# A nanobody against a Kurthia acetyltransferase family protein

A glutamate on a short helix stood out at this site on an acetyltransferase family protein from Kurthia, placing a negative charge beside a hydrophobic patch of leucine, isoleucine and phenylalanine. The binder facing it was a nanobody of 115 residues. All structures and binding outcomes described here were computed, and none was measured.

Target sequence: MIRLFQEKDRQSLQQLFLEVRTKHFFWEDGASFELQDFDLQTQDEIILVAEDEKGILQGFLAIYEPDQFIHHLFIANDAQGKGIGKQLIDEAVKRFGTPLTLKCVSKNTAALQFYLKNNFYTVEEVDANPPYHLMRLE

Starting nanobody: QVQLQESGGGLVQAGGSLRLSCAVSGITDIFRTRYWYRQAPGKQRELVAIITSRGTAFYADSAKGRFTISRDNTKNTVYLQMDNLKPEDTAVYYCNARRKKQQYWGQGTQVTVSS

Residues are numbered sequentially along each chain, without an antibody numbering scheme. At the start, the binder's CDR2 met that glutamate, Glu65, through Thr52 and a salt bridge from Arg54. Binder Leu47, Ile50 and Phe58 covered the target's patch of Leu4, Ile46 and Phe96. Each design was made from the best sequence so far, called the parent sequence.

## CDR2 and the helix end at target Phe96

The first design swapped binder Thr56 to Arg. The threonine had only grazed target Arg95. The resulting binder was predicted to be tighter than the parent sequence. Arg56 hydrogen-bonded to the backbone of target Arg95 and lay against Phe96. Its length probably let it reach the end of this helix, where exposed carbonyls suit a positively charged donor. The swap was kept.

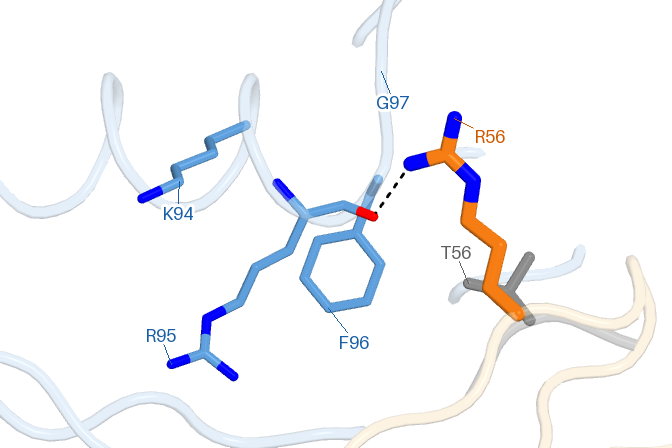
Binder Thr56 to Arg, with the old side chain in gray, the new one in orange, and target Lys94, Arg95, Phe96 and Gly97 in blue. The close-ups each come from a single predicted structure, whose polar contacts are dashed; the discussion ignores those that don't recur across predictions.

The next design combined Arg56 to Asn with Phe58 to Leu. In the parent sequence, both binder residues contacted target Arg95 and Phe96. In this binder, the pair greatly boosted predicted binding. Asn56 retained the hydrogen bond to the Arg95 backbone, while Leu58 reached target Leu4 and Ile46 as well as Arg95 and Phe96. A branched side chain may have fitted the patch better than a flat ring, although this comparison alone could not divide the credit. Both swaps were carried forward.

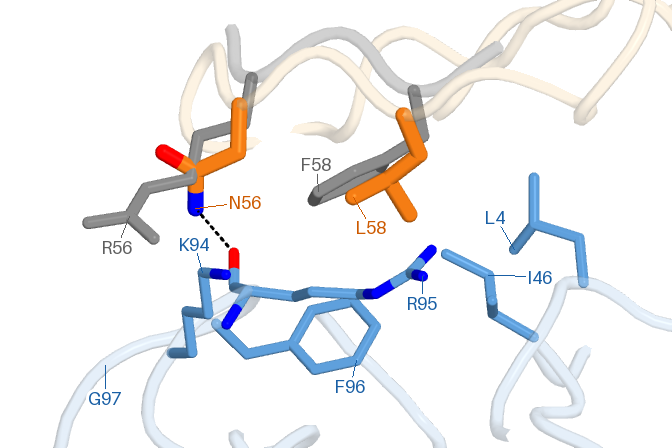
Binder Arg56 to Asn and Phe58 to Leu, beside target Leu4, Ile46, Arg95 and Phe96.

Binder Thr52 to Arg was then paired with Leu58 to Phe. Thr52 had rested against target Glu65 and Phe96, and Leu58 had spanned the hydrophobic patch. According to the model, the pair probably impaired recognition severely. Neither new side chain could be placed reliably, so crowding by the larger residues remained a conjecture. The parent sequence was retained.

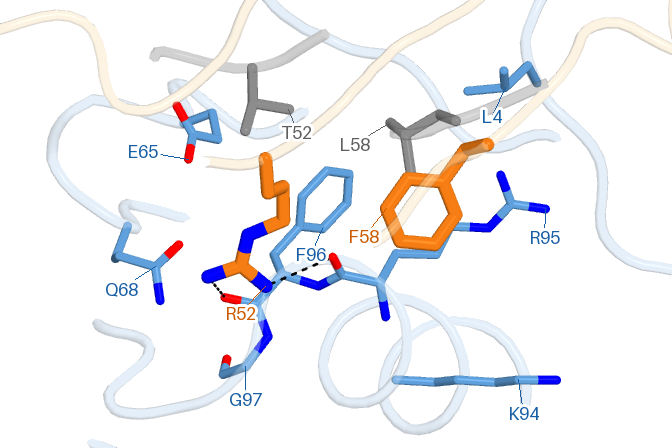
Binder Thr52 to Arg and Leu58 to Phe, with target Leu4, Glu65, Arg95 and Phe96.

Another design changed only binder Leu58 to Asn, replacing the side chain that touched target Leu4, Ile46, Arg95 and Phe96. Predicted binding was sharply down. Asn58 hydrogen-bonded to Arg95 and still leaned on it, but lost the hydrophobic partners. Since asparagine and leucine are similar in size, the position appeared to need nonpolar surface more than a hydrogen bond. Leu58 stayed.

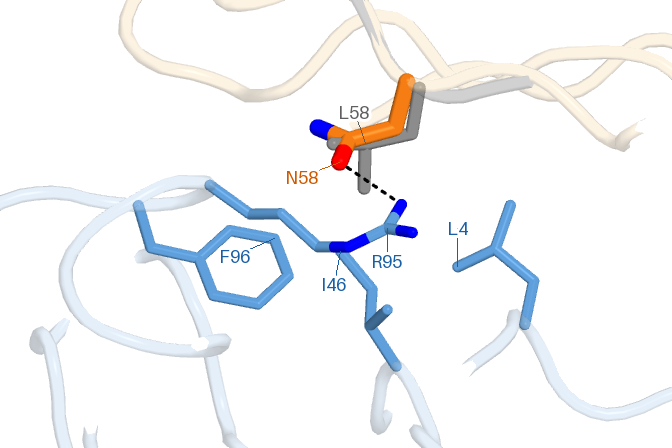
Binder Leu58 to Asn, among target Leu4, Ile46, Arg95 and Phe96.

## The CDR2 turn at target Glu65

Binder Arg54 to Gly removed a side chain that lay against target Gln68, at a position whose backbone hydrogen-bonded to Glu65. For this variant, the computed strength of binding shrank greatly. The backbone bond survived and binder Arg32 gained a hydrogen bond to target Tyr64, but the Gln68 contact disappeared. Lost packing and a more flexible turn were both plausible causes. The swap was discarded.

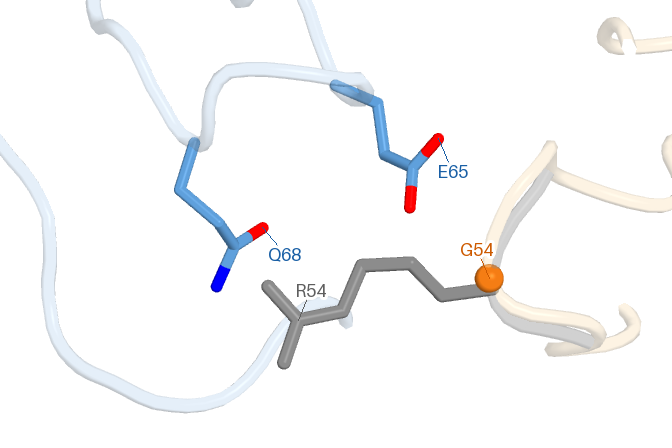
Binder Arg54 to Gly, near target Glu65 and Gln68.

The neighboring swap was binder Ser53 to Asn. Serine had hydrogen-bonded to target Glu65 through both its backbone and its hydroxyl. There was reason to expect much weaker binding from this design. Asn53 kept only the backbone bond, and binder Thr33 also lost its bond to Glu65. New contacts from binder Asn53 and Arg32 to target Pro66, and a bond from binder Thr52 to Glu65, apparently did not compensate. The short hydroxyl probably met the carboxylate at a better distance than the amide could, and Ser53 remained.

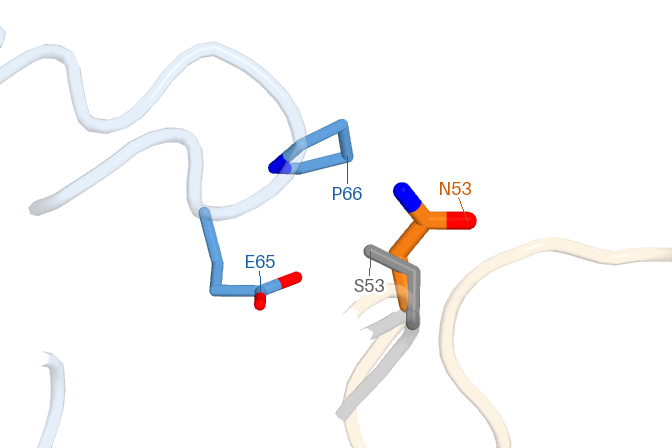
Binder Ser53 to Asn, next to target Glu65 and Pro66.

## CDR3 and the CDR2 face over target Ile46

In CDR3, binder Arg99 to Val replaced a residue with no lasting contact to the target. The design was predicted to be roughly on par with the parent sequence. Valine found no regular partner either, which probably explained why such different chemistry mattered so little. It was not adopted.

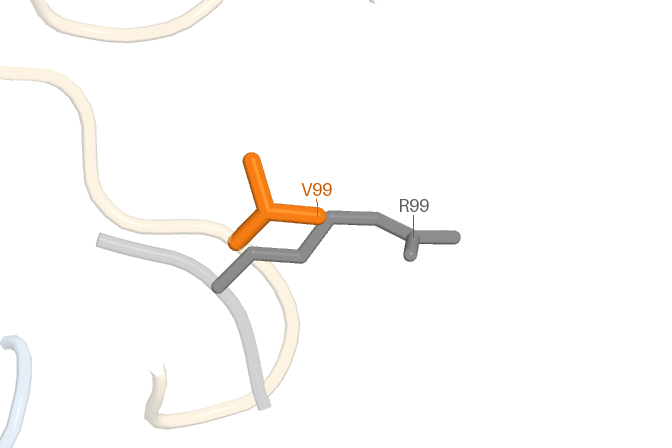
Binder Arg99 to Val, with no target residue near enough to be drawn.

Binder Ile50 to Arg came together with Lys101 to Asp. Ile50 had covered target Leu4 and Ile46, while Lys101 had touched target Gln43 and bonded through its backbone to Asp44. These swaps greatly reduced modelled binding, and the structure was too uncertain to assign new contacts. A charge on the hydrophobic patch or a carboxylate near Asp44 could each have been costly. Neither swap was kept.

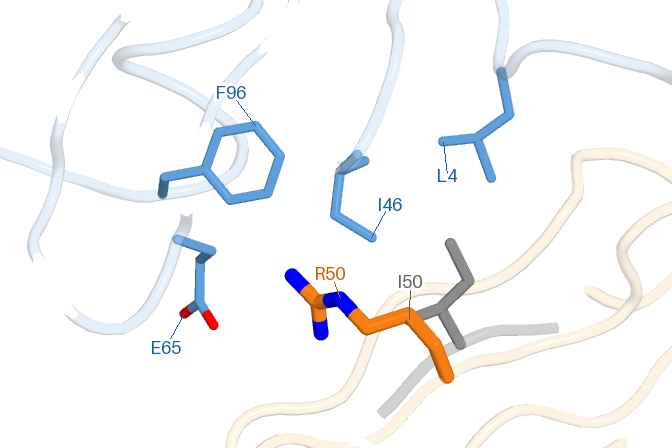
Binder Ile50 to Arg, with target Leu4, Ile46, Glu65 and Phe96.

The following design joined binder Thr52 to Ser with Ser53 to Asp. Both original residues had engaged target Glu65, and Thr52 also touched Phe96. The model suggested that recognition was badly impaired. It gave no dependable arrangement for the new residues, though repulsion between binder Asp53 and target Glu65 was a reasonable suspicion. The parent sequence stood.

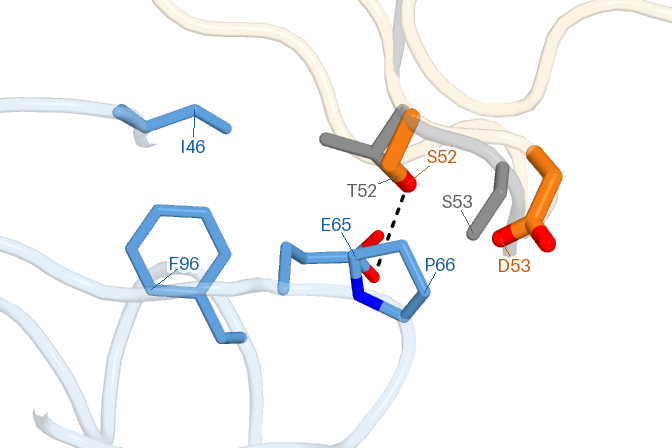
Binder Thr52 to Ser and Ser53 to Asp, with target Ile46, Glu65, Pro66 and Phe96.

## The binder residues flanking target Phe96

Binder Asn56 to Arg replaced the amide that bonded to the backbone of target Arg95, this time with Leu58 present. The computed call was that binding went up. Arg56 hydrogen-bonded to the backbone of target Phe96 and also packed against that residue, an added contact that probably explained the gain. This design became the parent sequence. It differed from the first design only by Leu58, so the leucine accounted for the large gain of the earlier pair.

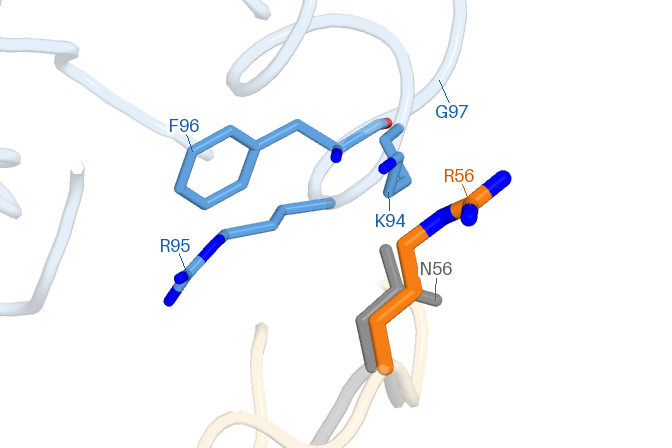
Binder Asn56 to Arg, beside target Lys94, Arg95, Phe96 and Gly97.

Binder Thr52 to Ser was next made alone, removing a methyl group from the residue set against target Glu65 and Phe96. The predicted strength of binding fell steeply. Ser52 touched Glu65 and hydrogen-bonded to it, but no longer reached Phe96. Binder Leu58 also lost target Ile46, and binder Thr33 lost its bond to Glu65. The methyl group may have helped seat the whole loop, and threonine was retained.

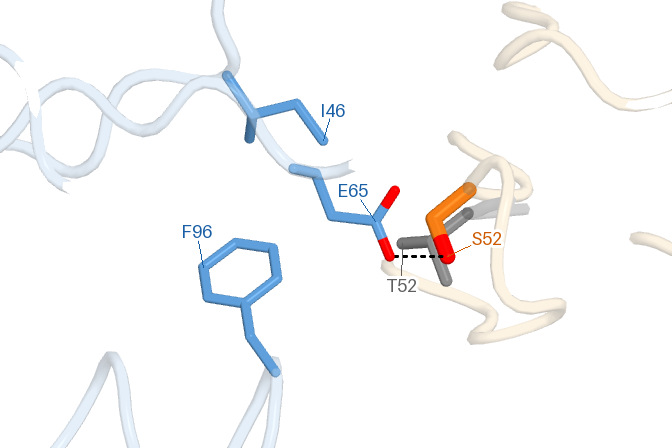
Binder Thr52 to Ser, among target Ile46, Glu65 and Phe96.

## The polar rim at target Asp44 and Gln68

Two CDR3 swaps, binder Arg98 to Lys and Lys101 to Arg, preserved charge. Arg98 had skimmed target Gln43, Asp44 and Glu45, and Lys101 had contacted Gln43 and Asp44. Binding was expected to be neither appreciably stronger nor weaker. Lys98 settled against Asp44 and Arg101 reproduced the old contacts, suggesting that either basic residue could serve along this acidic edge. The parent sequence was unchanged.

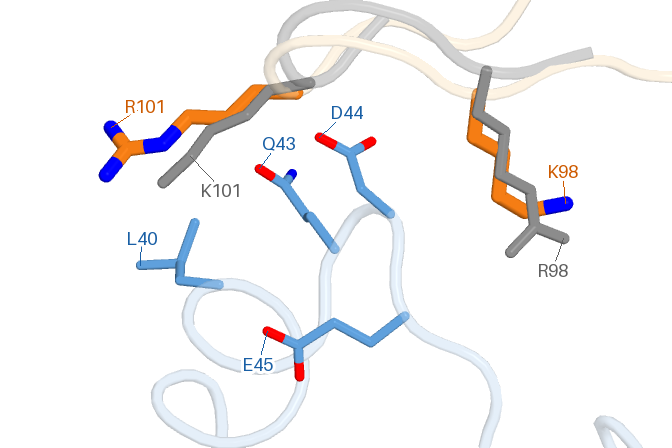
Binder Arg98 to Lys and Lys101 to Arg, facing target Leu40, Gln43, Asp44 and Glu45.

Binder Arg54 to His and Arg56 to Tyr put rings in place of the arginines that met target Glu65 and Gln68 on one side and Phe96 on the other. This binder was predicted to be far looser than the parent sequence. His54 bonded to Glu65 and touched Pro66 but left Gln68, while Tyr56 only brushed Arg95 and Phe96. The rings probably could not follow the paths of the flexible arginines, although their separate costs were unknown. Both were dropped.

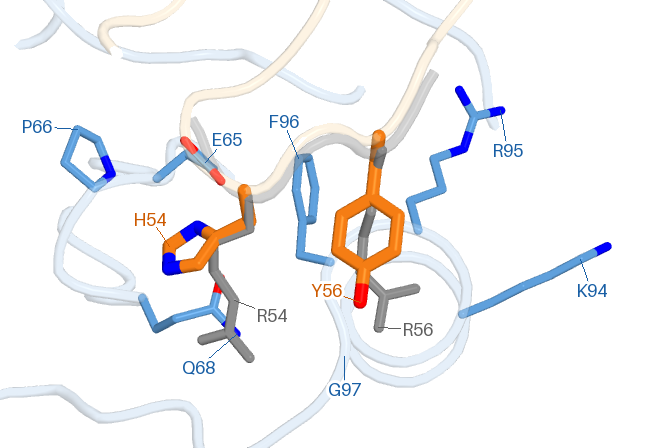
Binder Arg54 to His and Arg56 to Tyr, with target Glu65, Pro66, Gln68, Arg95 and Phe96.

Binder Phe31 to Asp, in CDR1, was combined with Lys101 to Gly. Phe31 had no persistent target partner, whereas Lys101 lay on target Gln43 and bonded through its backbone to Asp44. In this binder, the pair improved predicted binding. Asp31 lightly touched target Pro66, and Gly101 kept the backbone bond. Elsewhere, binder Arg54 added packing on target Glu65 and a bond to its backbone, while binder Thr33 lost its Glu65 bond. The contacts at the swapped positions did not explain the gain, which may have come from a shift in CDR2. Both swaps entered the parent sequence.

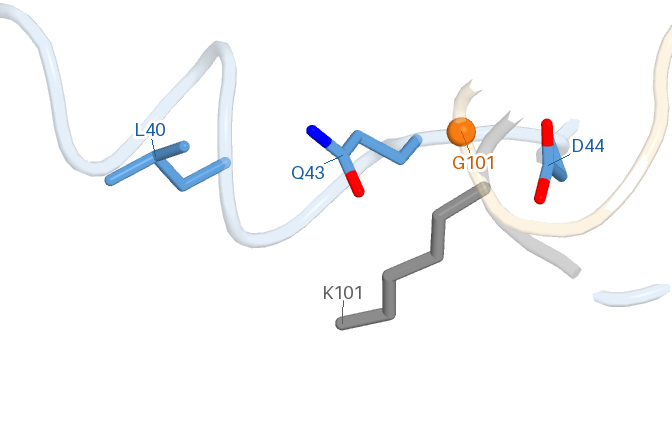
Binder Lys101 to Gly, near target Leu40, Gln43 and Asp44.

Binder Arg54 to Tyr was tried with Arg56 to Lys. Arg54 had bonded to the backbones of target Glu65 and Pro66 and lain along Glu65 and Gln68, while Arg56 held Phe96. By the model's estimate, the pair probably impaired recognition. Tyr54 kept the Pro66 and Gln68 contacts but lost Glu65, and Lys56 made only glancing contact with target Lys94 and Arg95. Binder Thr33 gained a bond to Glu65 as Thr52 lost one, and binder Asp31 engaged target Tyr64 and Pro66. The lost Phe96 contact hinted that charge alone could not replace arginine at position 56, but neither swap was isolated. Neither was kept.

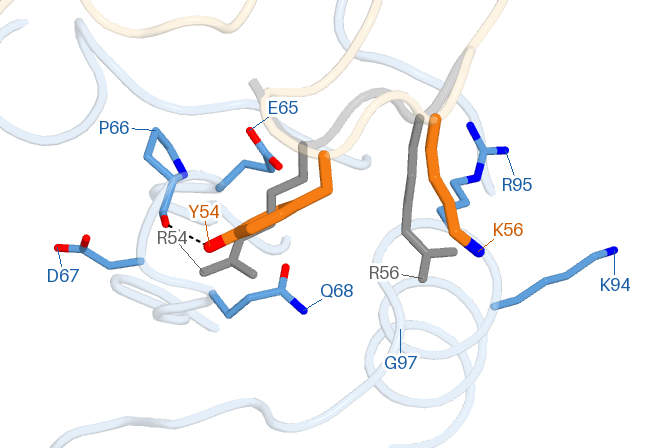
Binder Arg54 to Tyr and Arg56 to Lys, with target Glu65, Pro66, Gln68, Lys94 and Arg95.

## The interface as a whole

The best design carried Phe31 to Asp, Thr56 to Arg, Phe58 to Leu and Lys101 to Gly. Its interface was modelled with confidence, and it was predicted to bind far better than the starting nanobody.

Final sequence: QVQLQESGGGLVQAGGSLRLSCAVSGITDIDRTRYWYRQAPGKQRELVAIITSRGRALYADSAKGRFTISRDNTKNTVYLQMDNLKPEDTAVYYCNARRKGQQYWGQGTQVTVSS

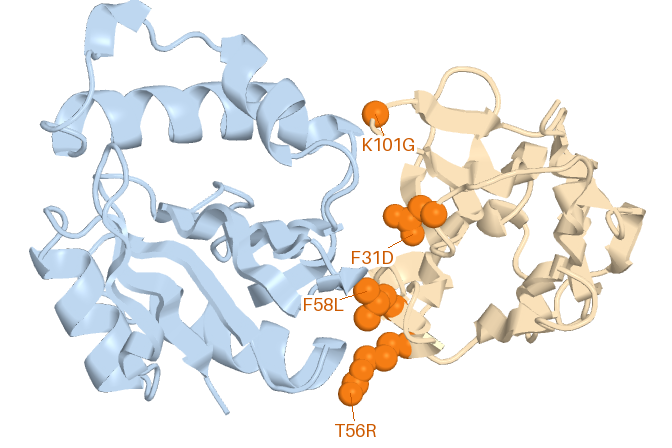
The final complex, with the target in pale blue, the binder in pale orange and the side chains that differ from the start as orange spheres.

The predictions favored an interface carried by CDR2. The target's hydrophobic patch suited aliphatic binder residues, most clearly Leu58, alongside Ile50 and the untested Leu47. Around target Glu65, the preference was for a branched threonine at binder position 52, a small serine at 53 and an arginine at 54 that could reach target Gln68. At binder position 56, arginine best combined packing with a hydrogen bond to the backbone at the helix end. CDR3 was more tolerant, and position 101 could bond to target Asp44 without a side chain.

The predictions disfavored a polar or aromatic replacement for binder Leu58, trimming Thr52 or Arg54, and enlarging Ser53. On the weaker evidence of paired swaps, they also argued against arginine at 50 or 52, aspartate at 53 or 101, and replacing the arginines at 54 and 56 together.